Side-chain preferences of a nanobody designed against glyoxalase

The starting design was a nanobody modelled against glyoxalase, with CDR2 running along a target strand and CDR1 and CDR3 meeting at a target loop.

Target sequence: MSTDGIQGFCVETRNYGATAAFWRSFGFRAVLETDHGSGQWQHPAGGPYVFIVERHDGDPRTYPVLGVPDAAAFSPAREPDFAQPFTPQHWGVTQAFVRDPDGRYVSLEAPLPEGAGAGHGGHGGPSGASAHQGSGHHA

Starting design: EVQLVESGGGLVQPGGSLTLSCAASGFTISNATMAWYRQAPGKKRELVAYINPRGNKLYMKSVKGRFTISRDNAKNSVYLQMNSLRAEDTAVYYCAATDLATATKYWGQGTLVTVSS

Co-folded model of the target and the binder:
């Protein structure tokens, strides 16, 4: 009701190349990569993406990314424990983090609104495909 | 009024090069993430590359090593250098901006790139 389900997972790692090789060995292929140790990986058979991001601080985490159709209308059945409220991100989404009862992070991503001066390309397509490339923990 | 105006599209042979330009007006790009998207006939619009205000870049895997995104904040412009072009790069290319000051995404009108022998 309040989410579009699991769009993908963020996988933090201390070594992007080694973790990418692991996911490639199970058939995942890179669809997007940065010049600084992150990328979005998808399986040709379909399903949620894996976003691999290199992090050198703290223990690496893995957390799901849920799609939210509209952050302003977000109304879950129970009030979440927000680690971060919905906050606009440079890559074109607004992102929140919540904690489950065991303290695990779950990311929520919704699209940003489009401005009045927009040209012909007014949307990123269904299932939030273009918005997912920037989710998570990089600038 | 915010505008993003793309230029530099055209017809080019496989293996050729083009430079796309995007001139922004109505805001300054210095604190915005600038991006190029493309849409081929019958396909969904897809992110090609972006560059954030700090200069950090992201590329679609199929273009990494062939395309370079850059920004010139003094000219309020963003560029896409496209080298080693392939037939599958044929699409309308759109400039986009994510402006955190307004929490808003803006789009240009698009410029057509055709890669054909």
């Amino acid at each position: 009701m309040s989410t579009d389900g699991i769009q993908g997972f963020c996988v933090e790692t201390r070594n992007y190349g080694a973790t990418a090789a692991f996911w490639r060995s199970f058939g995942f292929r890179a669809v997007l990569e940065t010049d600084h140790g992150s990328g979005q990986w998808q399986h040709p058979a379909g399903g949620p993406y894996v976003f691999i991001v290199e992090r050198h601080d703290g223990d690496p985490r893995t957390y799901p990314v849920l799609g939210v159709p509209d952050a302003a209308a977000f109304s879950p059945a129970r009030e979440p424990d927000f680690a971060q409220p919905f906050t606009p991100q440079h890559w074109g989404v607004t992102q929140a983090f919540v904690r489950d009862p065991d303290g695990r992070y779950v990311s929520l991503e919704a699209p940003l609104p489009e401005g009045a001066g927009a040209g012909h390309g007014g949307h990123g397509g269904p299932s939030g495909a273009s918005a997912h490339q920037g989710s998570g923990h990089h600038a | 009024e915010v505008q993003l105006v793309e230029s530099g599209g055209g017809l080019v042979q496989p293996g050729g090069s083009l430079t796309l330009s995007c001139a922004a007006s109505g805001f300054t790009i210095s604190n915005a993430t600038m991006a190029w998207y493309r849409q081929a006939p019958g396909k969904k619009r897809e992110l090609v590359a972006y560059i954030n205000p700090r200069g950090n870049k992201l590329y679609m895997k199929s273009v990494k090593g062939r395309f370079t995104i850059s920004r010139d904040n003094a000219k309020n412009s963003v560029y896409l250098q496209m080298n080693s072009l392939r037939a599958e790069d044929t699409a309308v290319y759109y400039c986009a901006a994510t402006d955190l000051a307004t929490a808003t995404k803006y789009w240009g009108q698009g410029t057509l790139v055709t890669v054909s022998s």

Residues are numbered sequentially along each chain, not by an antibody scheme. Binder Lys57, Tyr59 and Lys61 paired through their backbones with target Asp35, Glu33 and Val31. Binder Thr33, Thr98 and Leu100 surrounded target His90, while the end of CDR3 followed target Pro113 to Gly115. All structures and binding changes described here were computed, not measured.

The first step changed Thr98 to Val in CDR3, where threonine touched target His90 and Gly92. The variant was predicted to bind less tightly than the starting design, which remained the running best. It could not be placed reliably, so the cost of exchanging a hydroxyl for a methyl went unexplained.

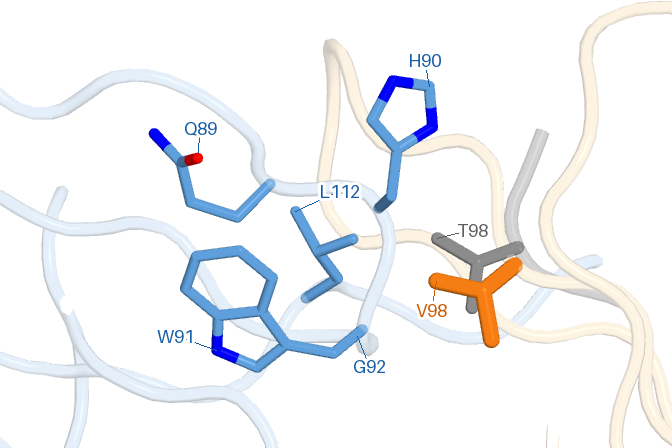
Thr98 to Val, overlaid on the earlier pose near target His90 and Gly92, with the old side chain gray, the new one orange and target residues blue. Only one of the repeated predictions is pictured each time, with dashes for its possible hydrogen bonds; some don't hold up in repeat predictions, and the text doesn't count them.

Next came Thr104 to Phe, at a CDR3 position resting against target Glu114. The complex was expected to form less readily, and threonine stayed. The new contacts were uncertain, but a large hydrophobic ring may be a poor neighbor for this acidic loop residue.

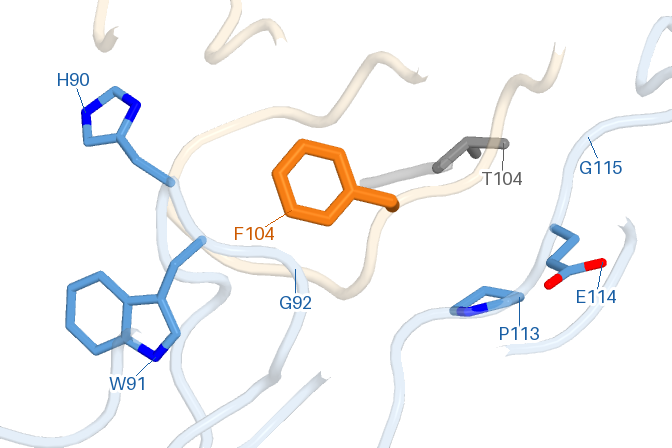
Thr104 to Phe, overlaid on the earlier pose near target Glu114.

Leu58 to Val shortened a CDR2 side chain that lay against target Leu32 and Thr34. This was a predicted affinity-reducing change and was dropped. No dependable arrangement emerged, though valine may lack the reach to cover the hydrophobic surface of the target leucine.

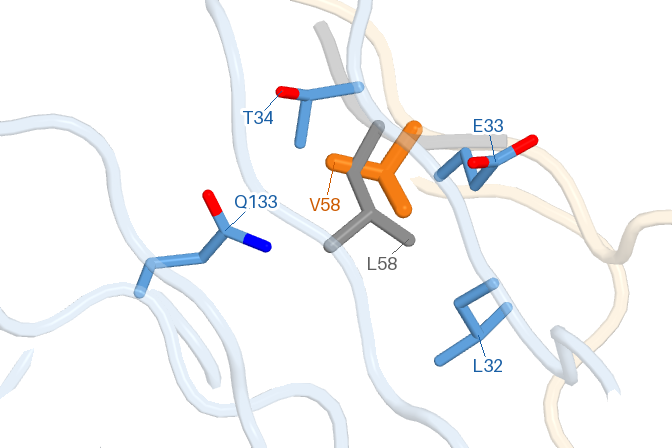
Leu58 to Val beside target Leu32 and Thr34.

Tyr59 to Arg altered the adjacent residue, whose backbone hydrogen-bonded to that of target Glu33. On this prediction, the mutation would make binding stronger, and it entered the running best. The backbone bond persisted, while binder Lys64 lost its salt bridge to target Glu33. A flexible side chain may suit this position better than a ring, although no new contact accounted for the gain.

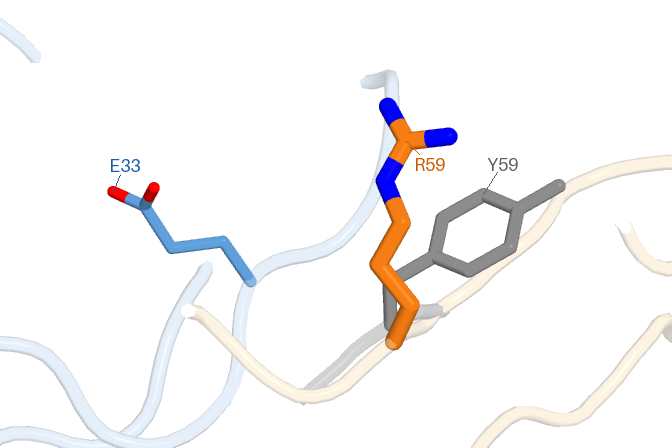
Tyr59 to Arg beside target Glu33.

Gly55 to Lys added a side chain where CDR2 only grazed target Asp35. The variant was predicted to bind far less tightly than the running best and was discarded. Its placement was uncertain. Glycine may permit a backbone turn or close approach that lysine cannot, despite the nearby opposite charge.

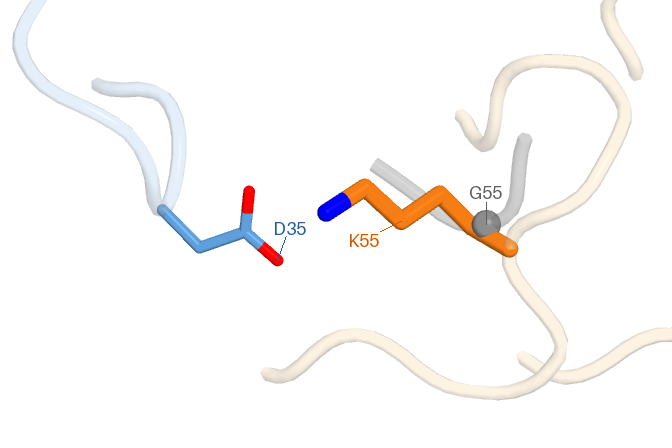
Gly55 to Lys, overlaid on the earlier pose near target Asp35.

Leu100 to Ala trimmed a CDR3 residue spanning target Pro88, Gln89 and His90. The complex was expected to form far less readily, so leucine was retained. No reliable structure resulted, but a lone methyl probably leaves much of this patch uncovered.

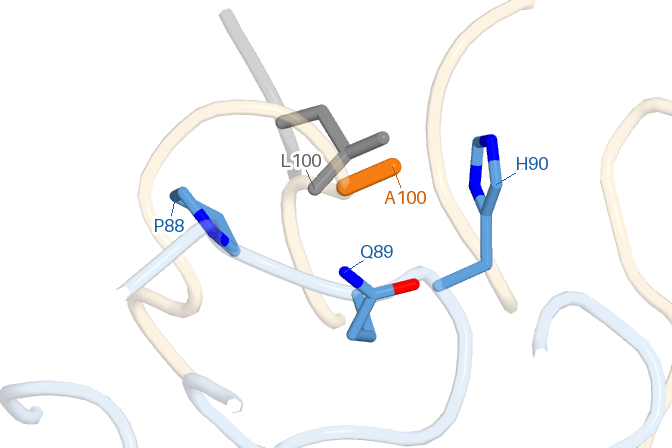
Leu100 to Ala, overlaid on the earlier pose near target Pro88, Gln89 and His90.

Thr98 to Val was then tried with Arg59 in the binder, the threonine still touching target His90 and Gly92. Here it was a predicted affinity-enhancing change and was carried forward. Valine kept those contacts, and binder Tyr94 gained one with target His120. A nonpolar group may fit well here, but only in some sequence backgrounds, and the contacts did not explain why Arg59 reversed the result.

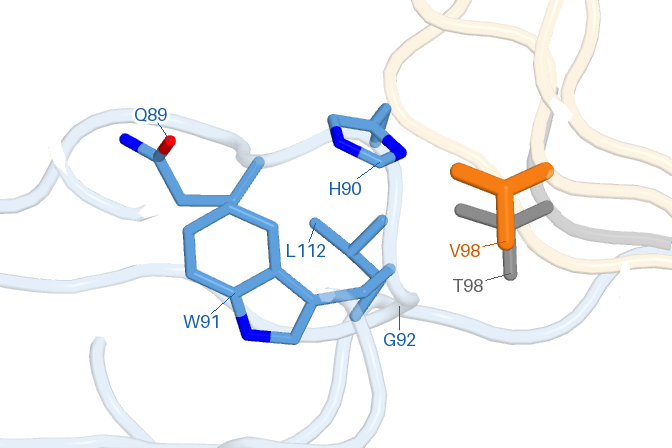
Thr98 to Val beside target His90 and Gly92.

Arg59 to His revisited the residue paired with the backbone of target Glu33. On this prediction, binding would be much weaker, so arginine stayed. The variant had no trustworthy placement, but the result, like that for tyrosine, suggested that aromatic rings are disfavored here.

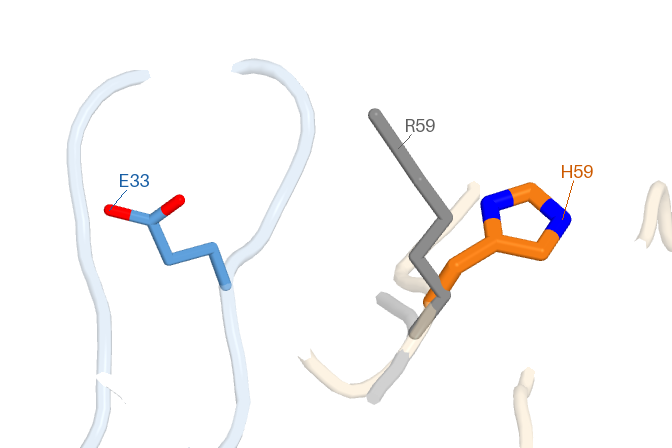
Arg59 to His, overlaid on the earlier pose near target Glu33.

The next step combined Leu58 to Tyr with Tyr106 to Arg. The leucine contacted target Leu32, Glu33, Thr34 and Gln133, and the CDR3 tyrosine lay against target Gly115. The variant was predicted to bind far less tightly than the running best, and neither mutation was kept. Its geometry was unresolved. Crowding at the strand or loss of a flat ring against the glycine could have contributed, but the effects could not be separated.

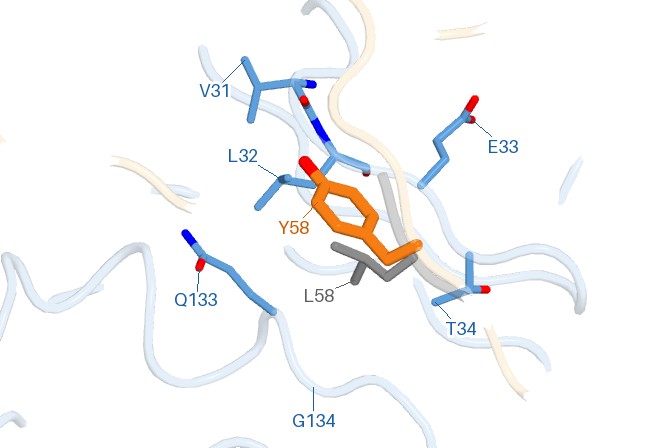
Leu58 to Tyr, overlaid on the earlier pose near target Leu32, Thr34 and Gln133.

Asn56 to Glu introduced a negative charge where CDR2 touched target His36. The complex was expected to form more readily, and the variant became the running best. Glutamate kept that contact, while binder Tyr50 gained contact with target Trp91 and binder Tyr94 left target His120. A carboxylate may complement the histidine better than an amide does, although no salt bridge appeared.

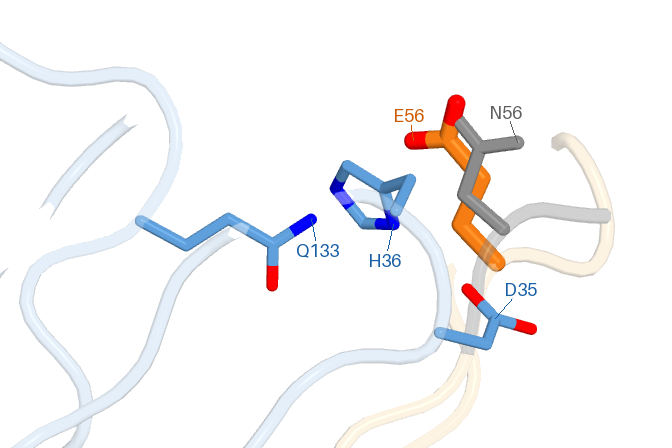
Asn56 to Glu beside target Asp35 and His36.

Asn52 to Ala and Arg54 to Asp were made together in CDR2. The asparagine touched target His90, whereas the arginine had no consistent partner. The pair was computed to enhance affinity, and both were carried forward. Ala52 only brushed target His90, and Asp54 likewise found no lasting partner. Binder Glu56 gained contact with target Thr34, while binder Tyr50 and Trp107 lost packing against target Trp91 and Glu114, respectively. The loop may have settled differently, but neither mutation could be credited alone.

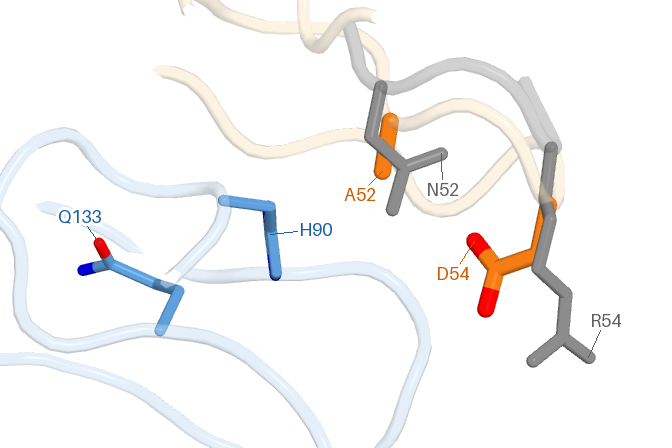
Asn52 to Ala and Arg54 to Asp, with target His90 and Gln133.

Leu100 to Trp was paired with Lys105 to Ala in CDR3. The leucine covered target Pro88 to His90, and the lysine made backbone hydrogen bonds with target Pro113 and Gly115. Predicted binding was much weaker, and the pair was dropped. No clear binding arrangement emerged. Tryptophan may be too bulky for the patch, though removing the lysine side chain could also have mattered.

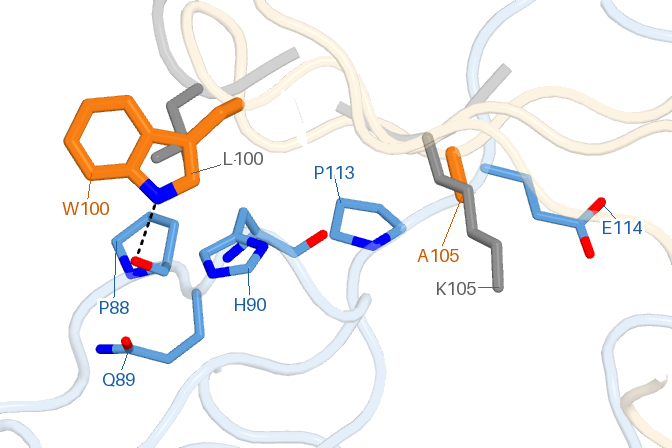
Leu100 to Trp and Lys105 to Ala, with target Pro88, His90 and Pro113.

Val98 to Ile enlarged the side chain against target His90 and Gly92. The variant was predicted to bind about as tightly as the running best, which kept valine. Isoleucine made the same contacts, while binder Thr33 lost packing against target His90 and binder Lys61 approached the like-charged target Arg24. The extra carbon seemed tolerated without benefit.

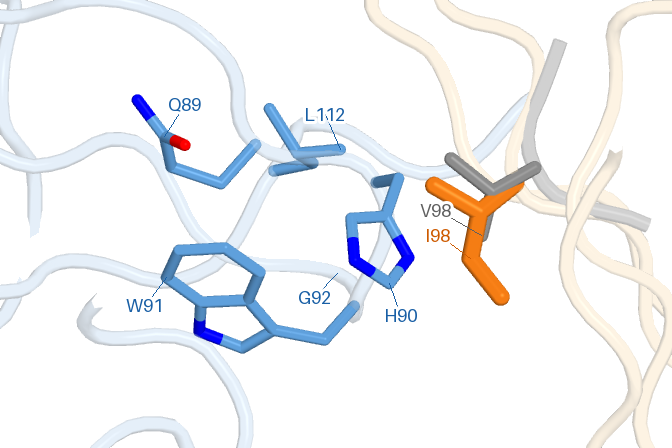
Val98 to Ile beside target His90 and Gly92.

Thr33 to Val changed a CDR1 residue that hydrogen-bonded to the backbone and side chain of target His90. The complex was expected to form far less readily, and threonine stayed. Valine still touched the histidine but made no hydrogen bonds to it. Binder Val98 and Tyr50 also lost contact with it, and at target Asp35 a hydrogen bond from binder Lys57 gave way to a salt bridge from Arg59. Because valine and threonine are similar in shape, the hydroxyl was probably what mattered.

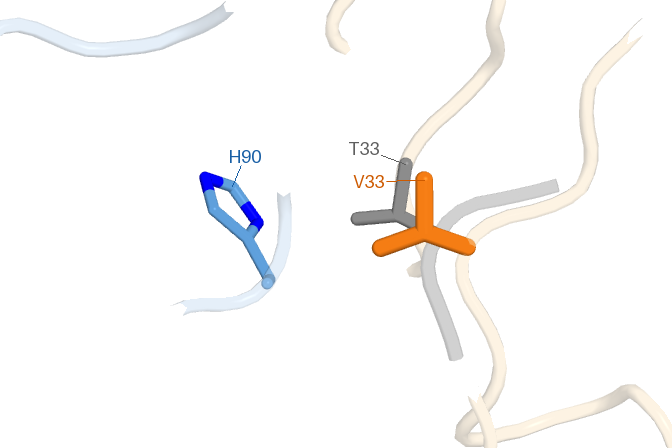
Thr33 to Val beside target His90.

Lys105 to Arg preserved the charge of a residue bonded through its backbone to target Pro113 and Gly115. The change was roughly affinity-neutral in the prediction and was not adopted. Arginine kept those bonds and added one to the backbone of target Trp91, while binder Met60 lost contact with target Leu32. The gain and loss may have offset each other.

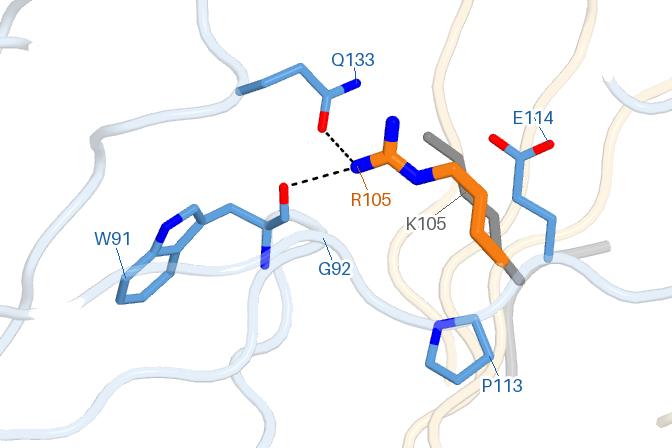
Lys105 to Arg beside target Trp91 and Pro113.

Glu56 to Tyr replaced the acid lying against target Thr34 and His36. On this prediction, binding would be much weaker, so glutamate remained. Tyrosine kept those contacts and hydrogen-bonded to target Ser38. Other contacts appeared too, including a salt bridge from binder Arg59 to target Asp35, but binder Lys57 lost a hydrogen bond to that aspartate. That loss, or the missing negative charge, may have outweighed the additions.

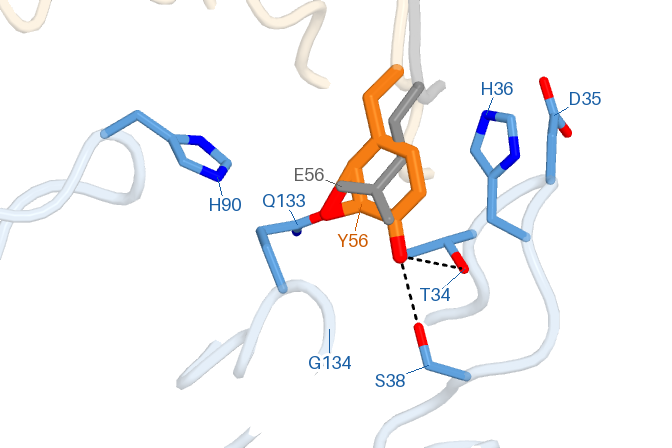
Glu56 to Tyr beside target Thr34, His36 and Ser38.

Arg59 to Leu removed the charge from the residue paired with target Glu33. The variant was predicted to bind about as tightly as the running best, which stayed unchanged. The backbone bond held and binder Lys64 regained its salt bridge to target Glu33, while binder Leu58 and Met60 lost contact with target Glu33 and Leu32, respectively. Positive charge thus seemed dispensable here, with both nonaromatic residues faring better than either ring.

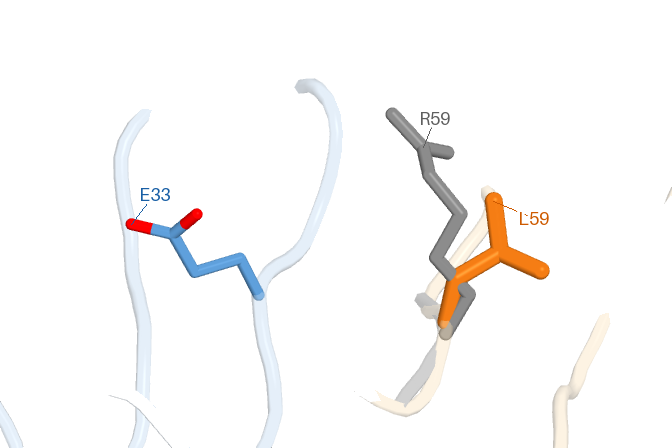
Arg59 to Leu beside target Glu33.

Tyr50 to Leu removed a CDR2 ring that rested against target His90. The complex was expected to form less readily, and tyrosine was retained. Leucine merely skimmed target Gln133, and binder Glu56 lost contact with target Thr34. Binder Lys57 lost its hydrogen bonds to target Asp35, which formed a salt bridge with Arg59 instead. The ring may brace CDR2 against the histidine and so keep it aligned with the strand.

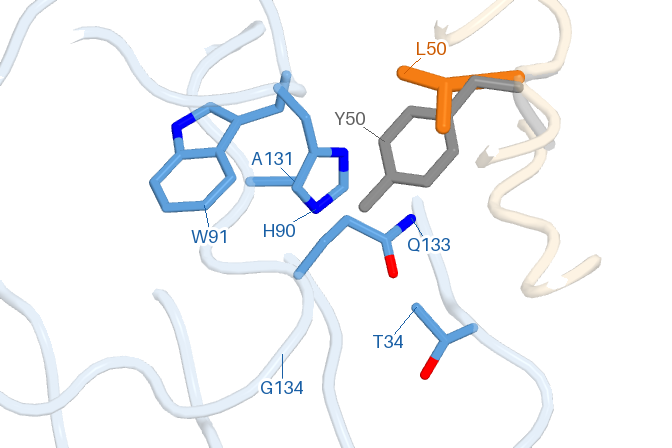
Tyr50 to Leu, with target His90, Trp91 and Gln133.

The best design overall carried Asn52 to Ala, Arg54 to Asp, Asn56 to Glu, Tyr59 to Arg and Thr98 to Val. It was predicted to bind far more tightly than the starting design, with a confidently modelled interface.

Final design: EVQLVESGGGLVQPGGSLTLSCAASGFTISNATMAWYRQAPGKKRELVAYIAPDGEKLRMKSVKGRFTISRDNAKNSVYLQMNSLRAEDTAVYYCAAVDLATATKYWGQGTLVTVSS

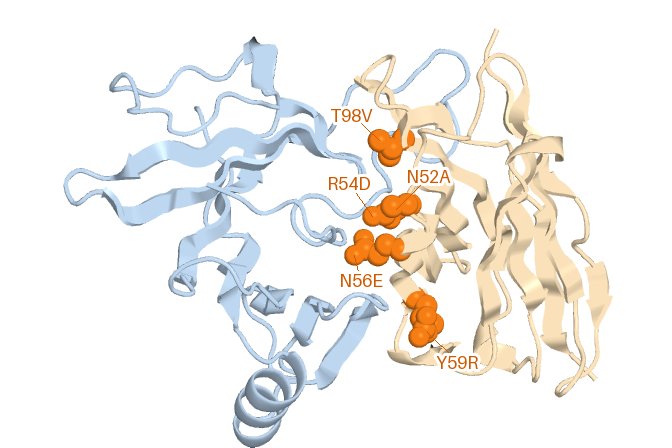
The final complex, with the target pale blue, the binder pale orange and side chains that differ from the start as orange spheres.

Against this target, the predictions favored a binder that surrounds target His90 and pairs its backbone with the target from Val31 to Asp35 and at Pro113 and Gly115. Around the histidine, they preferred the hydroxyl of binder Thr33, the ring of Tyr50 and the medium-sized hydrophobic side chain of Leu100. Valine or isoleucine suited binder position 98 once Arg59 was present. Along the strand, the preferred binder residues were glycine at 55, glutamate at 56, leucine at 58 and arginine or leucine at 59, with Ala52 and Asp54 supported only as a pair. Lysine and arginine served about equally at binder position 105.

The predictions argued against shortening binder Leu58 or Leu100, removing the Thr33 hydroxyl, or placing the tested aromatic residues at binder positions 56, 59 and 104. Added contacts alone were a poor guide, since every variant that gained a salt bridge from binder Arg59 to target Asp35 also lost hydrogen bonding from binder Lys57 and was predicted to bind more weakly.